Mutating a nanobody against toxin RelG

A histidine on a beta strand, flanked by hydrophobic residues and next to a helical surface, is the landmark of this site on the toxin RelG. The binder was a 125-residue nanobody. All structures and binding outcomes here were predicted by computer, and none came from an experiment.

Target: MSYTVHILPRAQRQLAKLPAEVYPRVREALRALAEEPRPVGCRKLVGREGWRLRVGQYRVIYEIDDEQRLVTILDIGHRREVYRNSL

Starting nanobody: QVQLVESGGGLVQTGGSLRLSCAASGRTDLVNHFGWFRQAPGKEREFVSSIDPDGGPTFYANSVKGRFTISRDNAKNTVYLQMNSLKAEDTAVYYCAATFAFGQPVTSTRHYAYWGQGTQVTVSS

Co-folded model of the target and the binder:
Amino acid sequence: MSYTVHILPRAQRQLAKLPAEVYPRVREALRALAEEPRPVGCRKLVGREGWRLRVGQYRVIYEIDDEQRLVTILDIGHRREVYRNSL
Amino acid sequence: QVQLVESGGGLVQTGGSLRLSCAASGRTDLVNHFGWFRQAPGKEREFVSSIDPDGGPTFYANSVKGRFTISRDNAKNTVYLQMNSLKAEDTAVYYCAATFAFGQPVTSTRHYAYWGQGTQVTVSS
Repeated sequence: MSYTVHILPRAQRQLAKLPAEVYPRVREALRALAEEPRPVGCRKLVGREGWRLRVGQYRVIYEIDDEQRLVTILDIGHRREVYRNSL
Repeated sequence: QVQLVESGGGLVQTGGSLRLSCAASGRTDLVNHFGWFRQAPGKEREFVSSIDPDGGPTFYANSVKGRFTISRDNAKNTVYLQMNSLKAEDTAVYYCAATFAFGQPVTSTRHYAYWGQGTQVTVSS
């Protein structure tokens, strides 16, 4: 297995709150990070550590540790909420 | 969201056996990885065993290898810990935990999102 994917409790709670039609897509995107931690649609965050992955209207914030082959999922949120918090 | 309820704890003599159960209910699709942890009085909660979904790999702490076996019954949403050749050092409250993870076993308590209330196991000499 290429990378381990760990999901912090905050992000796990955010997964639980996803709409039923969105949850499977986000779950699969997280699983896919184990095989490729820098997939198409990811971007390195500006001004902080970590990466962002787009899944429809949602964003996944995560960190990559290549030495330990570990992906840590920090946050999952709607892009409108992330954008609103930036304003 | 996900509720975990342990059972099967109790008092047993050294060398004996117990089987713990952990029944999961609620949004069980939110988790795919289960673990057992234990906590003796005055000690930190420590990893015992974990199991991945769909009959994937099982993992054990060195202190229990060869004596404990984790398994799961997906039809019942239940995880088991078969404990054989019990020792006084196995006395603890045993907790079932669950999270969503892929890859290497999740051995840190910080990475488990859901926890049961625990079941006491007491091994007497």

Numbering is sequential along each chain, with no antibody scheme. Mutations are always in the binder, and each candidate was built on the running best and compared with it. Initially, CDR1 met the target's helices around A16 and Y23, while CDR3 spanned those helices and the strand from T4 to I7.

Candidate 1 combined L30K, F102V and G103S. Binder L30 had lain against target A16 and Y23, its backbone hydrogen-bonding to Q12. F102 had paired backbones with target V5 and contacted V5 and R31, while G103 skimmed target Y3 and T4. Predicted affinity fell sharply. No reliable pose emerged. Trading hydrophobic bulk for a charge and a smaller side chain may have hurt, but the mutations could not be separated.

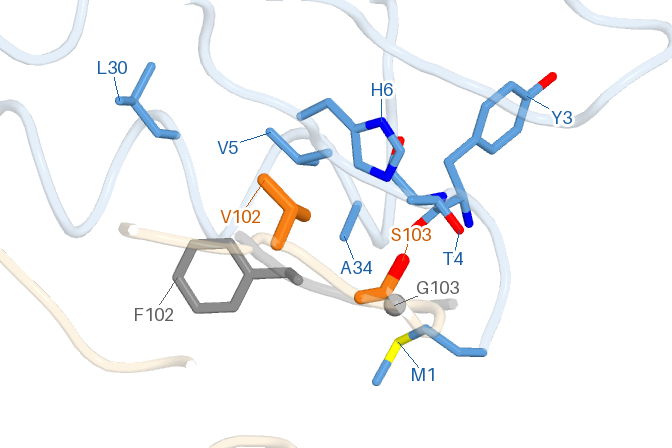
F102V and G103S laid onto the earlier pose near target Y3, T4 and V5, with old side chains gray, new ones orange and target residues blue. Only one of the repeated predictions is pictured each time, with dashes for its possible hydrogen bonds; only those that persist from model to model count as bonds in the text.

Candidate 2 carried only F102Q, replacing the ring that rested against target V5 and R31. It was a much poorer predicted binder, with no dependable placement. Glutamine can make the same backbone hydrogen bond, so the loss probably reflected a need for the large nonpolar side chain.

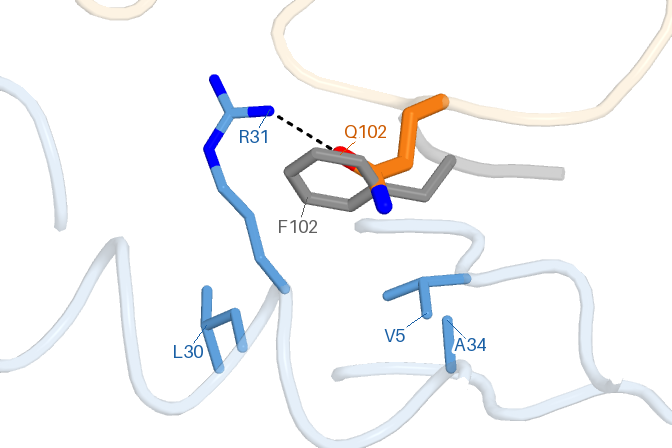
F102Q with target V5, L30, R31 and A34.

Candidate 3 paired F100Y with G103I. F100 had nestled among target I7, L15 and R27, and G103 lay at the strand's edge. This was expected to be a far weaker binder. Its pose was uncertain. A hydroxyl in a largely greasy spot could have been responsible, as could a branched residue replacing flexible glycine.

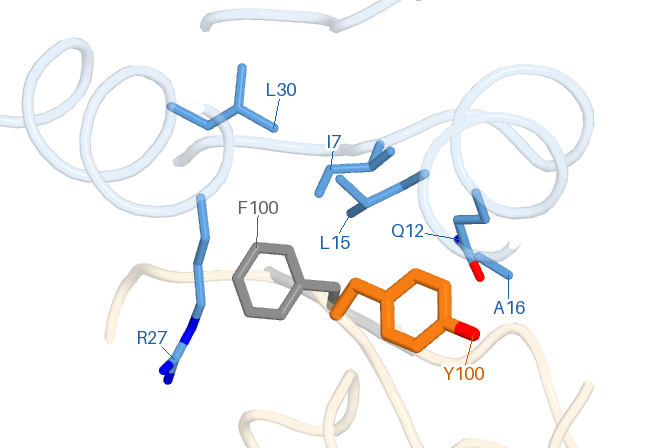
F100Y with target I7, Q12, L15 and R27.

Candidate 4 brought G103Y, Q104S and A113F. G103 had little contact, Q104 leaned on target T4 and hydrogen-bonded to it through its backbone, and A113 met target Q12. Predicted affinity dropped steeply. The complex could not be modelled with confidence, so crowding by the added rings was only a guess.

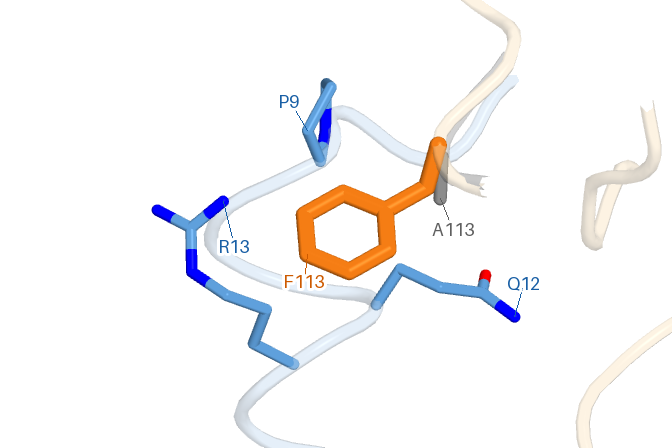
A113F laid onto the earlier pose beside target P9, Q12 and R13.

Candidate 5 made the single mutation R27K in CDR1, where the arginine had only brushed target A16 and Y23. The result was a poorer predicted binder. No trustworthy pose remained, although the charge was preserved, and the arginine's sparse contacts did not explain why.

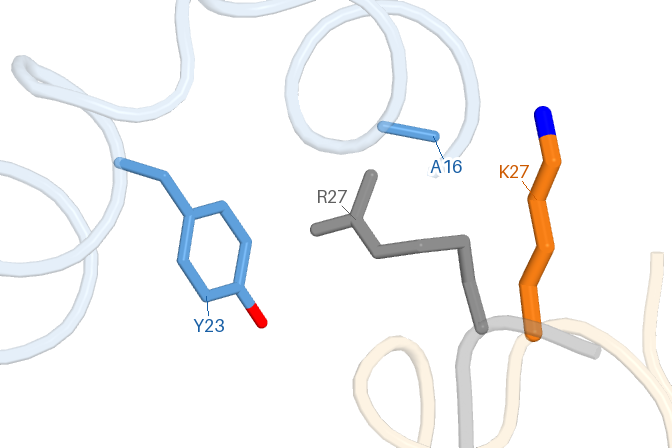
Binder R27K with target A16 and Y23.

Candidate 6 introduced T99L and F100L. T99 had grazed target I7 and Q12, while F100 sat against I7, L15 and R27. Predicted affinity rose greatly, and both mutations entered the running best. L99 remained peripheral. L100 kept the contact with target I7 and gained a backbone hydrogen bond to Q12. A smaller hydrophobic residue may have let the loop settle better, though neither mutation was tested alone.

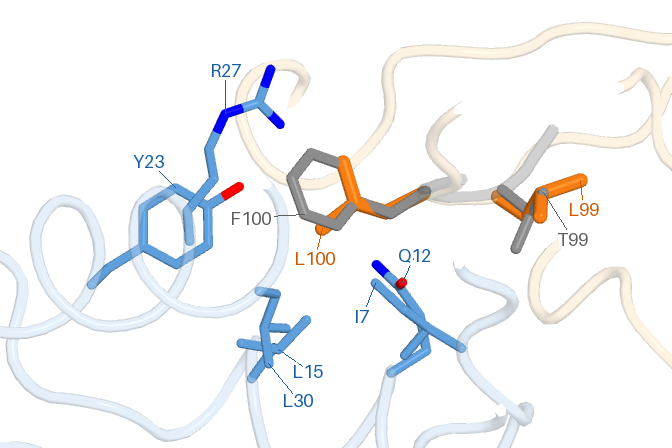
F100L and T99L with target I7, Q12, L15 and R27.

Candidate 7 combined G103A, H111Y and Y114W. G103 had been marginally near target T4, H111 lay against target H6, and Y114 against Q12. It was expected to be a weaker binder. Y111 reached target H6, L8 and Q12, and W114 spread over Q12, R13 and A16. However, F102 lost its backbone pairing with target V5, L100 left I7, and D29 lost its hydrogen bond to Y23. The new contacts apparently did not repay those losses.

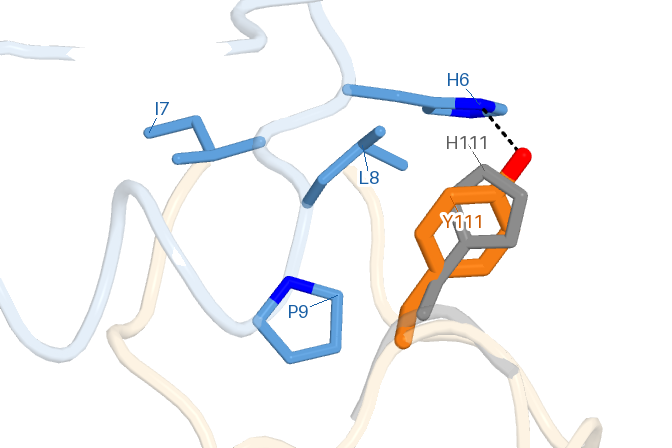
H111Y with target H6, I7, L8 and P9.

Candidate 8 carried A101V, V106P and H111F. A101 had lightly touched target V5 and H6, and both V106 and H111 rested on H6. This was a better predicted binder, so all three were carried forward. V101 stayed marginal, P106 kept the H6 contact, and F111 covered target H6 and L8. The backbone of Q104 also gained a hydrogen bond to H6. Phenylalanine plausibly suited the leucine surface and proline may have stiffened the loop, but the credit belonged to the set.

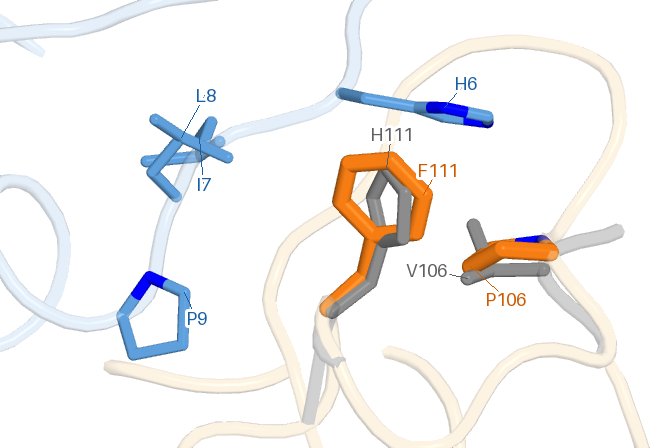
H111F and V106P with target H6, I7, L8 and P9.

Candidate 9 tried L30F, F111W and Y114A. Binder L30 had contacted target Q12, A16 and Y23, F111 covered H6 and L8, and Y114 met Q12. Predicted affinity fell. W111 extended to target I7 and T72, but A114 made no lasting contact and F30 lacked the backbone hydrogen bond to Q12. L100 also left target R27, and A113 left P9. Wider coverage of the strand seemingly failed to offset the thinner helix contacts.

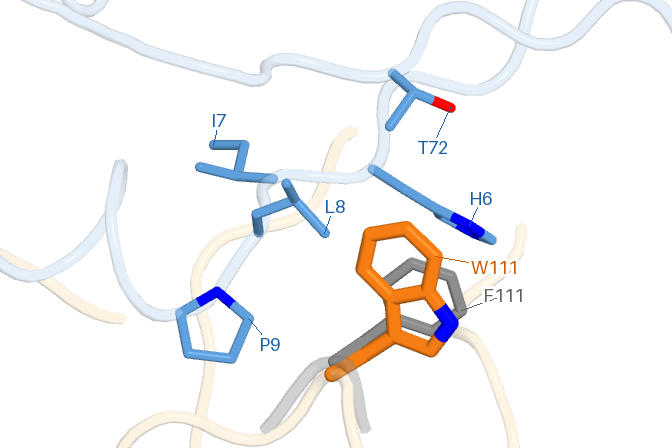
F111W with target H6, I7, L8 and T72.

Candidate 10 tested L30I, at the binder leucine beside target Q12, A16 and Y23. Predicted affinity was essentially unchanged, and leucine stayed. I30 kept A16 and Y23 but lost the Q12 hydrogen bond, while binder R27 gained one to the backbone of target A16. Either aliphatic shape seemed adequate here.

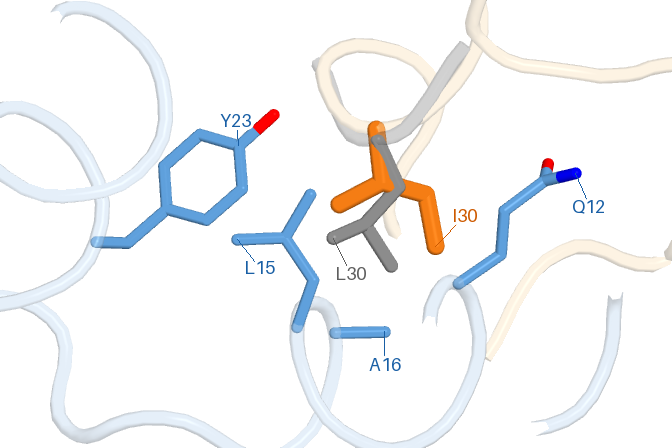
Binder L30I with target Q12, L15, A16 and Y23.

Candidate 11 made F111L, replacing the ring over target H6 and L8. It was a comparable predicted binder, and the running best stood. Leucine touched the same residues, and binder L30 picked up target L15. Nonpolar coverage, with or without a ring, was apparently enough at position 111.

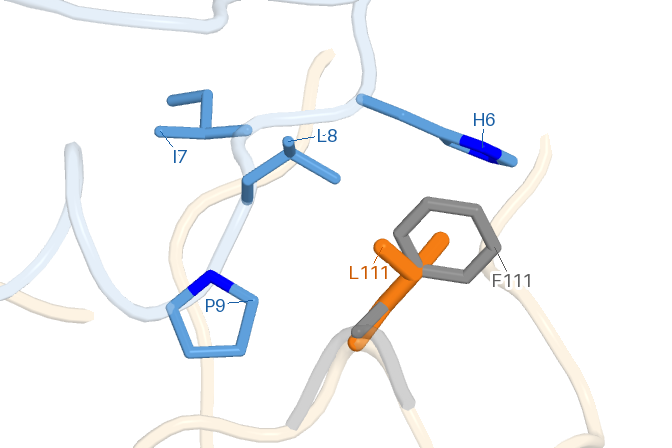
F111L with target H6, I7, L8 and P9.

Candidate 12 paired D29Y with L100G. D29 had lain against target Y23, its backbone hydrogen-bonding to Y23 and R27, and L100 contacted target I7 and R27. A much weaker binder was predicted. No convincing pose was found. Removing leucine probably left a hydrophobic gap, though tyrosine could also have disturbed CDR1.

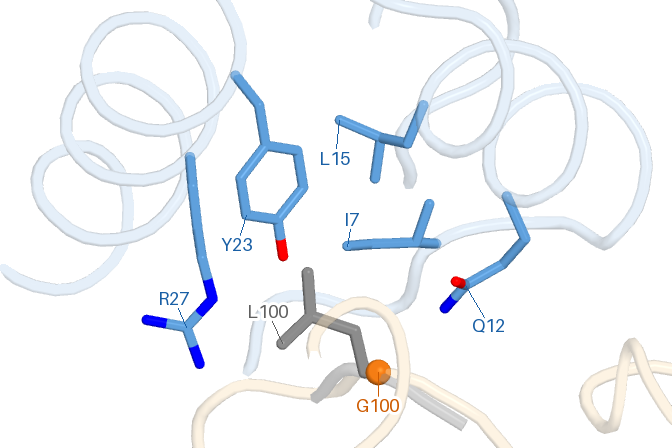
L100G with target I7, Q12, L15, Y23 and R27.

Candidate 13 carried R110L, at an arginine that scarcely reached target P9. Predicted affinity held about level, and the mutation was not kept. Leucine was just as peripheral, suggesting that this side chain contributed little to the interface.

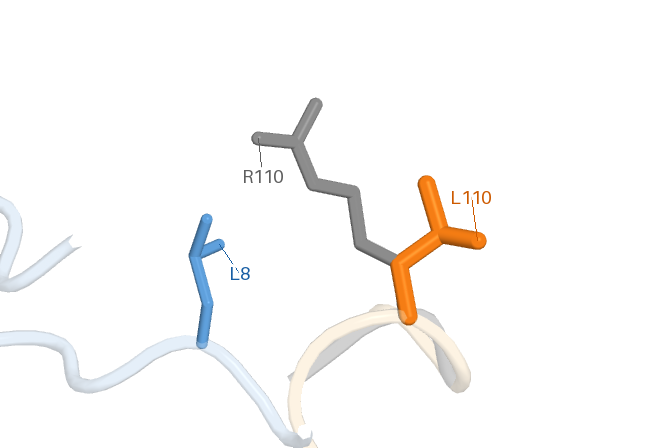
R110L with target L8.

Candidate 14 combined N32G and G103S. N32 had only grazed target R27, and G103 target T4. This was a far poorer predicted binder. G32 had no persistent contact, and S103 skimmed target V5. D29 lost its hydrogen bonds to target Y23 and R27, and L100 traded I7 for Q12. Moving glycines can alter loop shape, which may explain these losses away from the mutations.

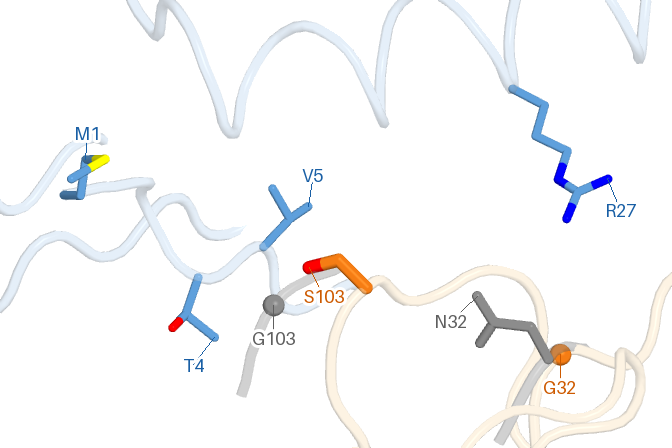
G103S and N32G with target M1, T4, V5 and R27.

Candidate 15 tested N32S alone, at the same asparagine near target R27. It was expected to be a stronger binder and became the running best. The contacts did not explain the gain: S32 had no consistent partner, L100 lost target R27, and Q104 lost its hydrogen bond to H6. Serine perhaps supported the loop's shape better.

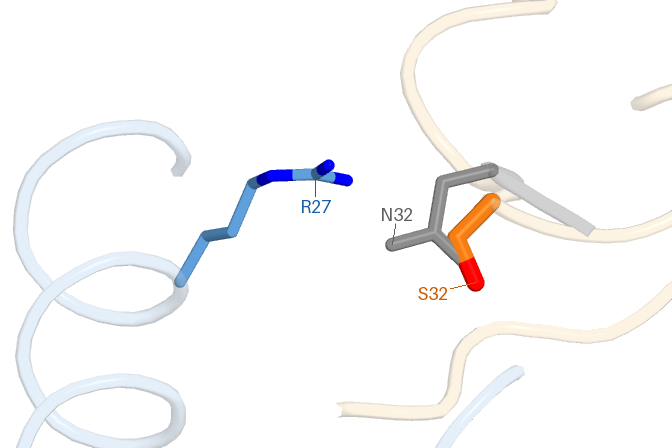
N32S with target R27.

Candidate 16 made V101F, where valine had lightly touched target T4, V5 and H6. Predicted affinity fell a long way. The pose shifted, with F101 now against target I7, Q12, L15 and Y23. L100 lost I7, and D29 lost its hydrogen bonds to target Y23 and R27. The ring seemed to take over the site of L100, pulling the nanobody out of register.

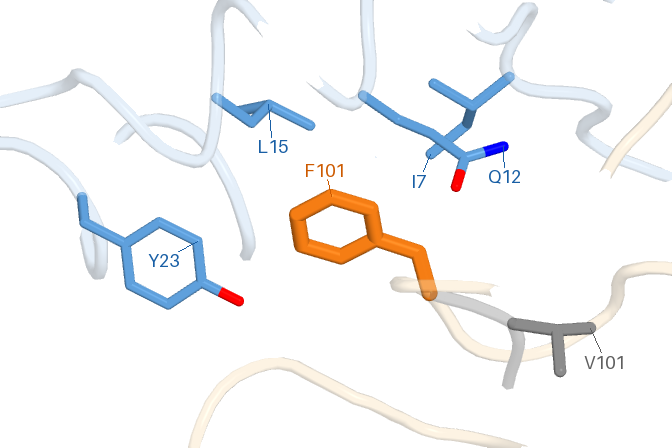
V101F with target I7, Q12, L15 and Y23, the old binder laid onto the new pose.

The overall best was candidate 15, carrying N32S, T99L, F100L, A101V, V106P and H111F. It was a far better predicted binder than the start, with a confidently modelled interface.

Final nanobody: QVQLVESGGGLVQTGGSLRLSCAASGRTDLVSHFGWFRQAPGKEREFVSSIDPDGGPTFYANSVKGRFTISRDNAKNTVYLQMNSLKAEDTAVYYCAALLVFGQPPTSTRFYAYWGQGTQVTVSS

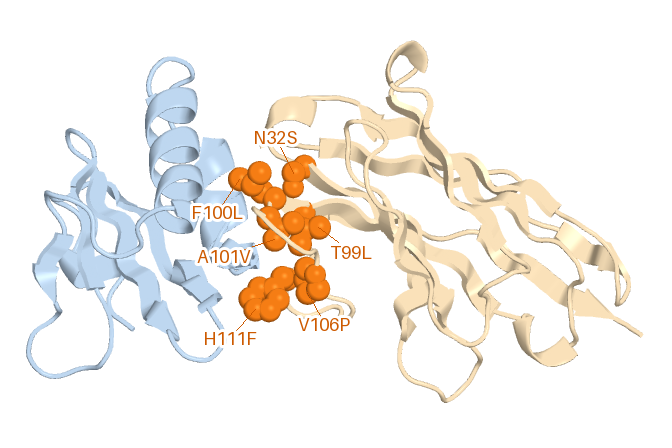
The final complex, with the target pale blue, the binder pale orange and side chains that differ from the start as orange spheres.

For this target, the predictions favored hydrophobic side chains of suitable size around preserved backbone hydrogen bonds. In CDR3, that meant leucine at 100 against target I7, and phenylalanine at 102 pairing with target V5 and contacting target L30 and R31. Phenylalanine or leucine at 111 covered target H6 and L8, with P106 also on H6 and A113 against P9 and Q12. In CDR1, the predictions favored leucine or isoleucine at 30 against target A16 and Y23, serine at 32, and keeping the D29 backbone bonded to target Y23 and R27.

They argued against glutamine at binder position 102, a bulky ring at 101 and lysine at 27. Keeping G103 also looked prudent, since every candidate that replaced it was a poorer predicted binder, although it was never changed alone. Extra contacts from larger rings did not raise predicted affinity when existing anchors were lost.